# A helical minibinder against a phage tail assembly protein

The surface covered by this binder lies on a phage tail assembly protein from Enterobacterales. It is mostly helical, with exposed hydrophobic side chains, several glutamates and a basic C-terminal tail. The 67-residue minibinder was modelled with two helices lying across it.

Target sequence: MDMLEKTKVITLSKLLEDKTQKTAWEQIELREPVLLEVEQFYDKEAKASPLAAMRLLVSLVSGVPESVLGRMAFTDYQECEEYLLGFLTRKK

Starting binder sequence: PSRHTRIAYRMYERSGRRIKAAIDEAIANGTLGDRAVRAEIASHALFHESLERFVKRLIAEDLAAQQ

Modelled complex:
Amino acid sequence: MDMLEKTKVITLSKLLEDKTQKTAWEQIELREPVLLEVEQFYDKEAKASPLAAMRLLVSLVSGVPESVLGRMAFTDYQECEEYLLGFLTRKK
Amino acid sequence: PSRHTRIAYRMYERSGRRIKAAIDEAIANGTLGDRAVRAEIASHALFHESLERFVKRLIAEDLAAQQ
Repeated sequence: MDMLEKTKVITLSKLLEDKTQKTAWEQIELREPVLLEVEQFYDKEAKASPLAAMRLLVSLVSGVPESVLGRMAFTDYQECEEYLLGFLTRKK
Repeated sequence: PSRHTRIAYRMYERSGRRIKAAIDEAIANGTLGDRAVRAEIASHALFHESLERFVKRLIAEDLAAQQ
């Protein structure tokens, strides 16, 4: 698989809710991150942890708040992580 | 292996070193029982496992592309 999709829709195994905004997600859509978002990922990874950094990156490319993503099923998170790792490893 | 695979493998190696460093530091400081320290170590370990799976997939893709 030599190409990554420019966007990817992840169907969630568990509904996510933002009770403050009264919204819910049955799926989230991810896109290719831009350079600044990748820089934010690496900065967060260095200052906090890899999982916190990846949660930030998912939030940036999906528009879902970080706090809401903290309640994702872990296997749903892993699908997001795998897609985004493709972009993080594509240097030169 | 492809450049993509080599880059991913370097990330995998780095994450392994960070697990060891975090454990060594916690032992030296006597903080291995702290929840925050355990959570940090778990974060590194989970990311390392994710990179392992990803690298294995990339290696399989590299081999398939040679056919």

All structures and effects on binding described here were computed, not measured. Each trial made one or more substitutions in the working design, meaning the best design up to that point.

## The C-terminal part of binder helix 2

In the first trial, the Leu51Tyr/Arg57Leu variant underperformed the working design in predicted binding. The binder's Leu51 had rested against the target's Leu85, and Arg57 had formed a salt bridge with the target's Glu82. The variant could not be placed reliably on the target and was dropped. Crowding by tyrosine or loss of the charge pair could have been responsible.

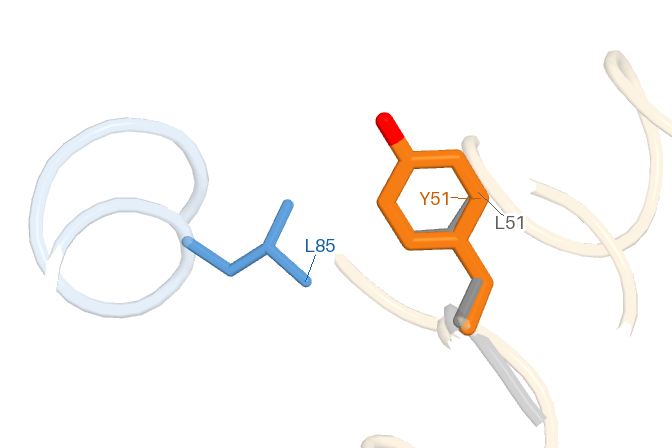
Leu51Tyr laid onto the earlier design's pose near target Leu85, with the old side chain gray, the new one orange and the target blue. Dashes in these pictures mark polar contacts in a single prediction; the text counts only contacts that most of the models share.

The Glu61Trp variant's affinity was estimated to be lower than the working design's. Glu61 had no stable contact with the target, yet tryptophan left the binding mode uncertain. The contacts did not explain this, and glutamate stayed.

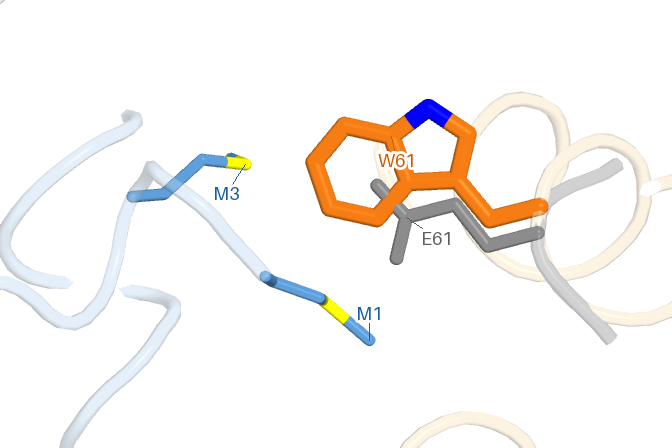
Glu61Trp with target Met1 and Met3.

## Binder helix 1 and the target's tail

Met11Glu on the binder left predicted binding about flat. Methionine had grazed the target's Tyr42, Leu88 and Thr89, while glutamate grazed only Thr89. Such light contacts probably contributed little at this stage, and the substitution was not kept.

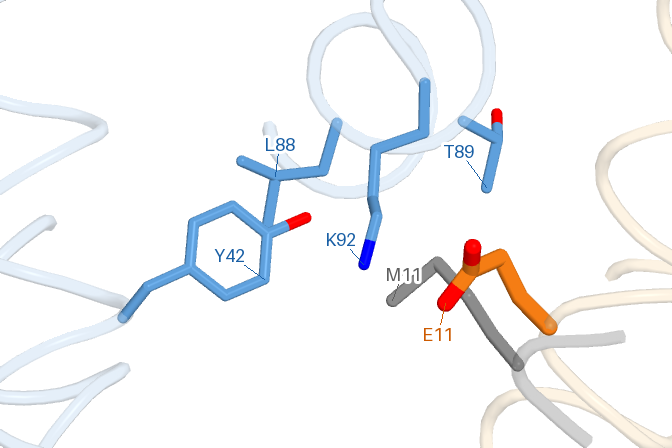
Met11Glu with target Tyr42, Leu88, Thr89 and Lys92.

The Ile7Asn variant outperformed the working design in modelled binding. Isoleucine had leaned on the target's Thr89 and Lys91, whereas asparagine hydrogen-bonded to the backbone of Thr89. Elsewhere, the binder's Arg18 gained packing against the target's Glu45. Backbone groups at a helix end often lack partners, which may explain why an amide suited this spot. Asn7 was carried forward.

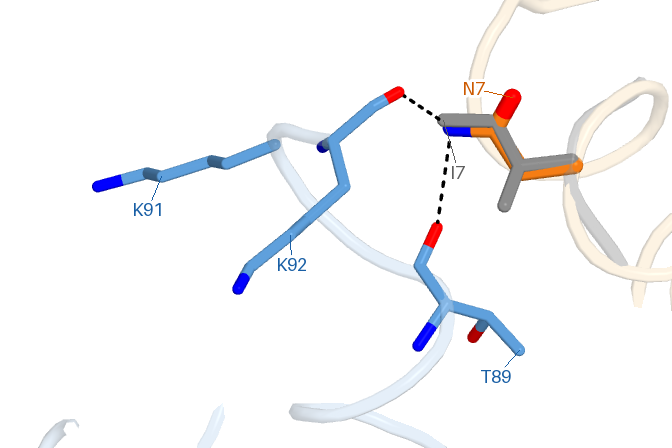
Ile7Asn with target Thr89, Lys91 and Lys92.

## The charged rim

The Arg18Lys/Arg57Lys variant's affinity was estimated to be higher than the working design's. Lys18 kept the salt bridge to the target's Glu45 but gave up arginine's packing and backbone hydrogen bond there. Lys57 kept the packing and salt bridge with the target's Glu82 and added a bridge to its Asp2, against which the binder's Glu61 now also settled. The extra charge pair may have helped, but neither lysine was tested alone. Both entered the working design.

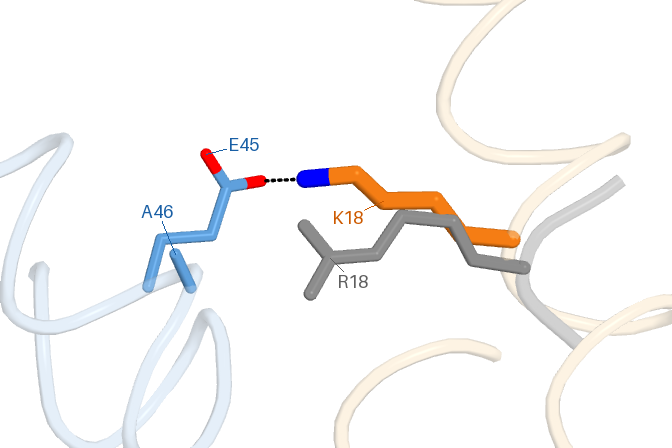
Arg18Lys with target Glu45 and Ala46.

Arg14Glu/Glu40Pro on the binder brought predicted binding down. Arg14's salt bridge with the target's Glu45 disappeared, while position 40 still only brushed the target's Ala48. The binder's Leu51 and Glu61 lost their packing, although its Met11 gained some against the target's Thr89. Charge reversal near a glutamate and proline within a helix were both plausible causes, and the pair was discarded.

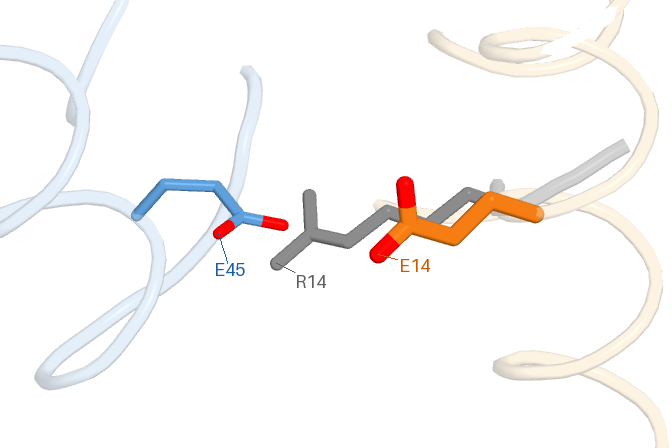
Arg14Glu with target Glu45.

The Arg3Glu variant's predicted binding paralleled that of the working design. Arginine's faint contact with the target's Lys92 vanished, as did the hydrogen bond from the binder's Asn7 to the target's Thr89. That bond alone may therefore not account for asparagine's earlier benefit. Arg3 remained.

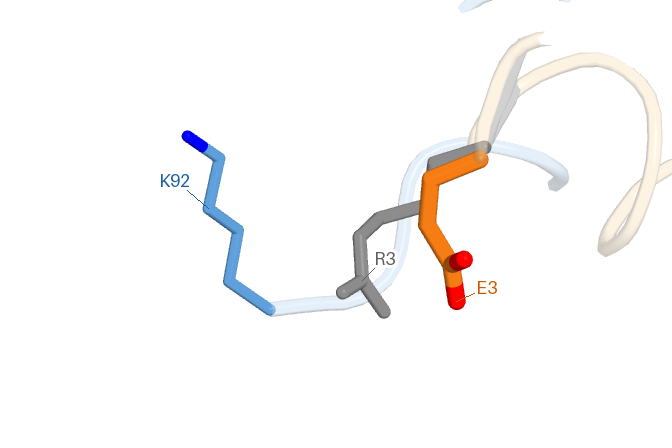
Arg3Glu with target Lys92.

The Glu61Arg variant's affinity was estimated to be close to the working design's. Glu61 had sat against the target's Asp2 despite their like charges, and arginine lay against the target's Met1 instead. Removing the apparent repulsion brought no clear gain, perhaps because a chain terminus adjusts easily. Glu61 was retained.

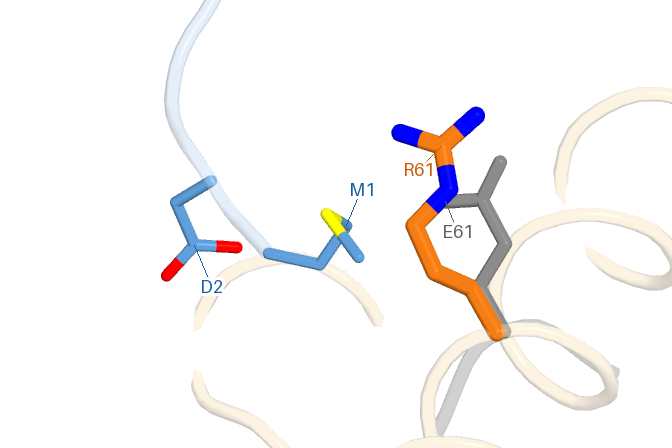
Glu61Arg with target Met1 and Asp2.

## Around the target's Thr89

Phe54His on the binder sent predicted binding sharply down. Phenylalanine had covered the target's Glu82, Leu85, Gly86 and Thr89. Histidine added hydrogen bonds to Glu82 and Thr89 but no longer reached Gly86, and the binder's His4 lost its hold on Thr89. Glycine leaves a shallow hollow on a helix, which the larger nonpolar ring probably filled better. The new hydrogen bonds apparently did not compensate, so Phe54 stayed.

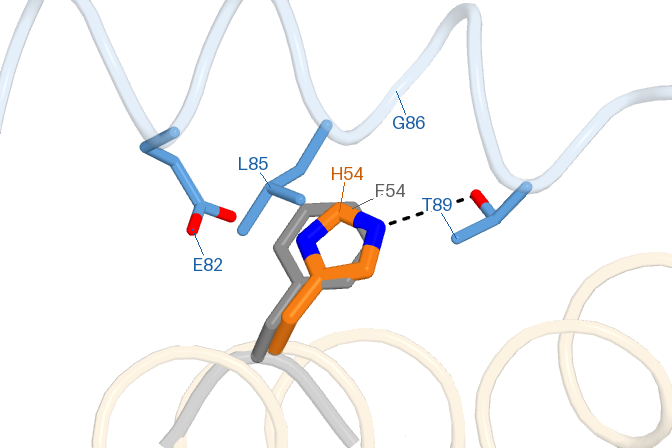
Phe54His with target Glu82, Leu85, Gly86 and Thr89.

The Ala8Thr variant fell far short of the working design in computed binding. Alanine's methyl group had fitted against the target's Thr89, and with threonine no dependable arrangement of the complex emerged. A branched side chain may have been too bulky here, or less favorable for the helix. Ala8 was kept.

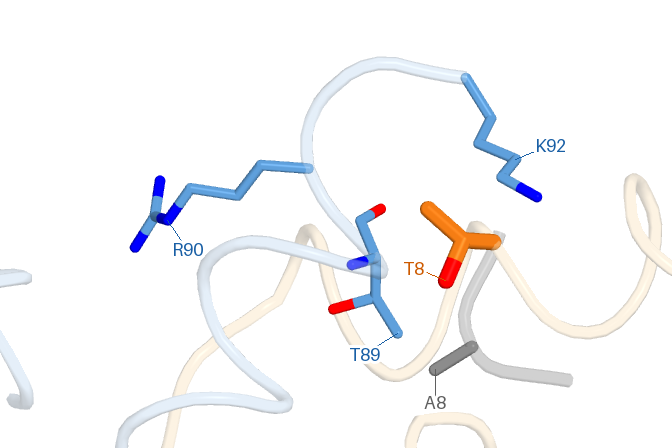
Ala8Thr laid onto the earlier design's pose, with target Thr89, Arg90 and Lys92.

## The periphery and the patch around the target's Pro50

The Glu40Lys variant's affinity was estimated to exceed the working design's. Glutamate had skimmed the target's Ala48, and lysine skimmed both Ala48 and Ser49, while the binder's Glu61 stopped packing against the target's Asp2. These small shifts offered no clear explanation, though a positive charge might suit the target's acidic residues at longer range. Lys40 joined the working design.

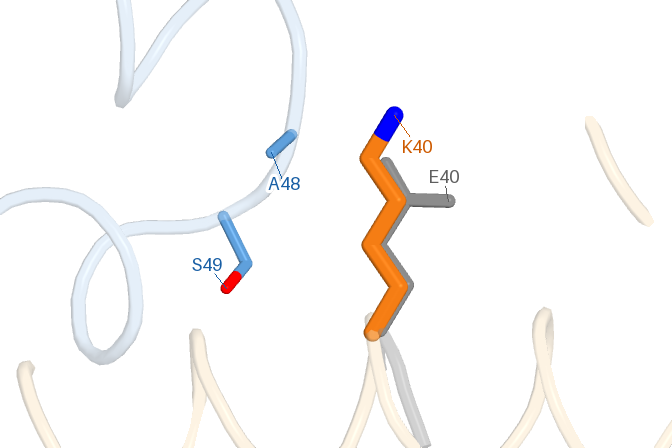
Glu40Lys with target Ala48 and Ser49.

Arg3Glu, tried on this updated binder, left predicted binding essentially level. Either side chain made only glancing contact with the target's Lys92. Opposite charges seemingly offered little without a steady pairing, and Arg3 again stayed.

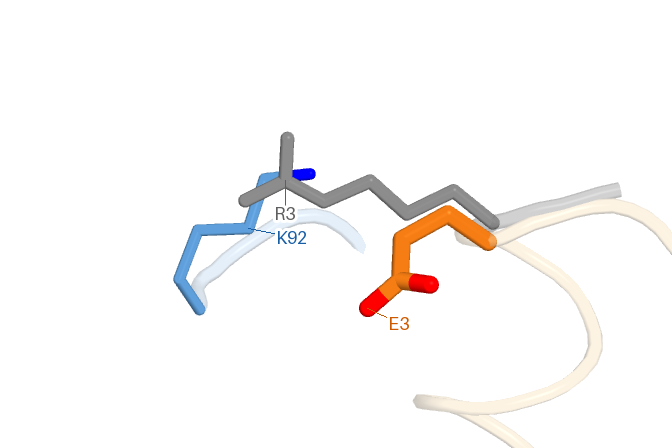
Arg3Glu beside target Lys92.

The Lys40Tyr/Phe47Asn variant underperformed the working design by a wide margin in predicted binding. Phe47 had spanned the target's Pro50 and Leu85, whereas Lys40 had hardly met the target. The variant had no trustworthy placement and was set aside. Losing a ring that linked two hydrophobic spots seemed the likelier cause, but the trial did not separate the substitutions.

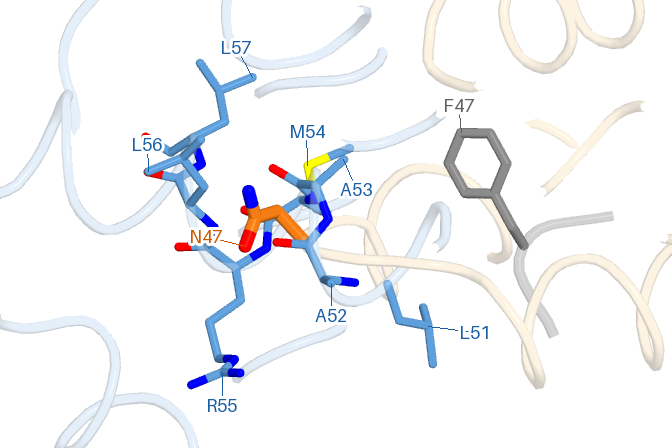
Phe47Asn laid onto the earlier design's pose, with target residues Leu51 through Leu57.

The Ile19Leu variant's affinity was estimated to be above the working design's. Neither residue made lasting contact with the target, but the binder's Met11 now nestled against the target's Leu88. Leucine favors helices more than isoleucine does, so it may have acted indirectly by steadying or repositioning helix 1. Leu19 was adopted.

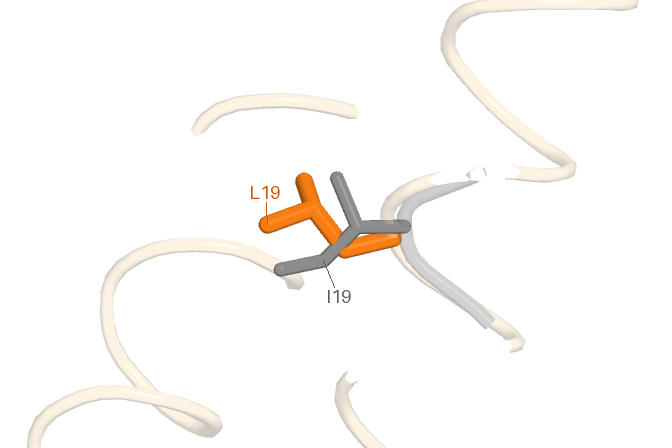
Ile19Leu, with no target residue close enough to be drawn.

Ser43Met on the binder lowered predicted binding steeply. Serine had hydrogen-bonded to the target's Ser49 and to the backbone of the target's Leu51. Methionine lay against both residues but made neither bond, and added packing by the binder's Asn7 and Lys18 did not make up the difference. A small hydroxyl probably suited the exposed backbone at the start of this target helix. Ser43 remained.

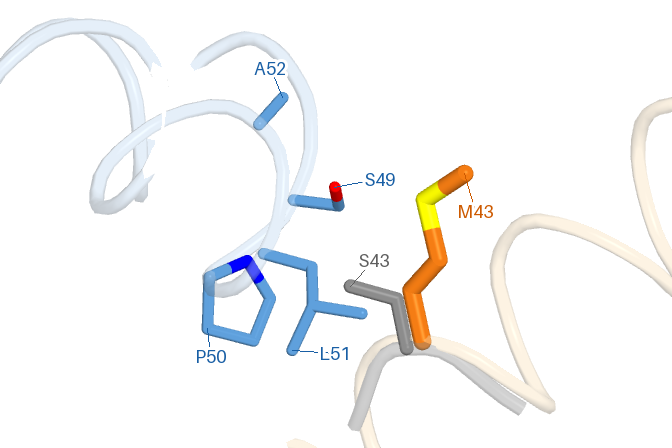
Ser43Met with target Ser49, Pro50, Leu51 and Ala52.

The His44Asp variant's modelled binding lagged far behind the working design's. Both side chains rested on the target's Pro50. The binder's Met11 lost its packing against the target's Leu88, while Asn7 gained some against the target's Thr89. These contacts did not readily explain so large a drop, though replacing a ring with a carboxylate beside nonpolar proline could have been costly. His44 was retained.

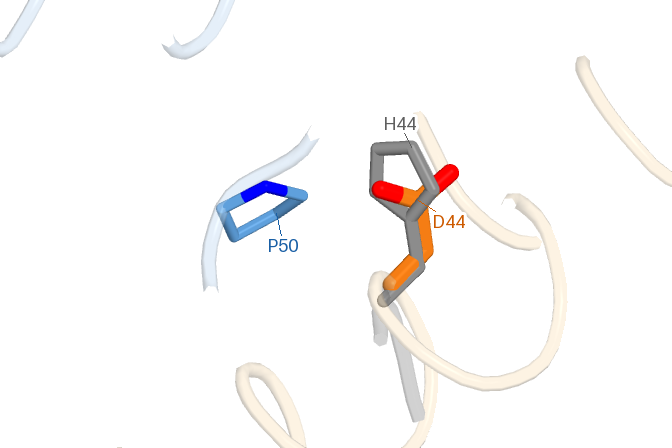
His44Asp with target Pro50.

## The interface as a whole

The best design carried Ile7Asn/Arg18Lys/Ile19Leu/Glu40Lys/Arg57Lys. It ranked far above the start in predicted binding, and its interface was modelled with confidence.

Final binder sequence: PSRHTRNAYRMYERSGRKLKAAIDEAIANGTLGDRAVRAKIASHALFHESLERFVKKLIAEDLAAQQ

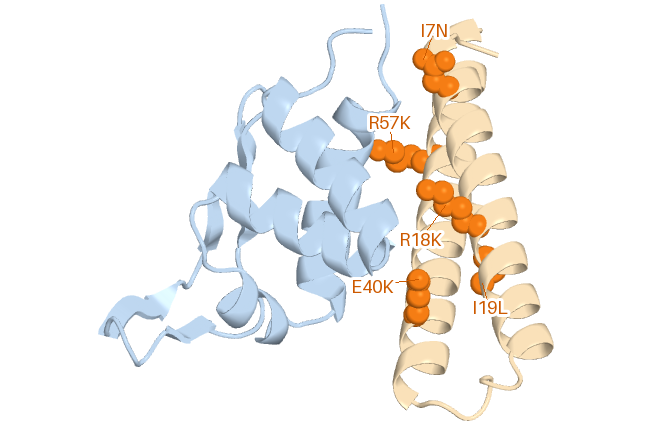
The whole final complex, with the target pale blue, the binder pale orange and the side chains that differ from the start as orange spheres.

The predictions favored a core of rings on binder helix 2: Phe54 over the target's Leu85 and Gly86, His44 against its Pro50 and, on less direct evidence, Phe47 between its Pro50 and Leu85. Beside them, the small hydrogen-bonding Ser43 was strongly preferred to methionine. The binder's Leu46 and Leu51 added nonpolar contacts, and its His4 and Ser50 added hydrogen bonds, though none of these four was varied alone.

On helix 1, the predictions favored a small Ala8 and a polar Asn7 next to the target's Thr89, with leucine at position 19, away from direct contact. Around the rim, the best-ranked design carried positive charge: Arg14 and Lys18 facing the target's Glu45, Lys57 facing its Glu82, and Lys40 at the edge. Charge reversals at binder positions 3 and 61 made little difference.

The predictions most strongly disfavored extra bulk at binder positions 8 and 43, aspartate at 44, histidine at 54 and the Lys40Tyr/Phe47Asn pair. They also went against Glu61Trp, Leu51Tyr/Arg57Leu and Arg14Glu/Glu40Pro.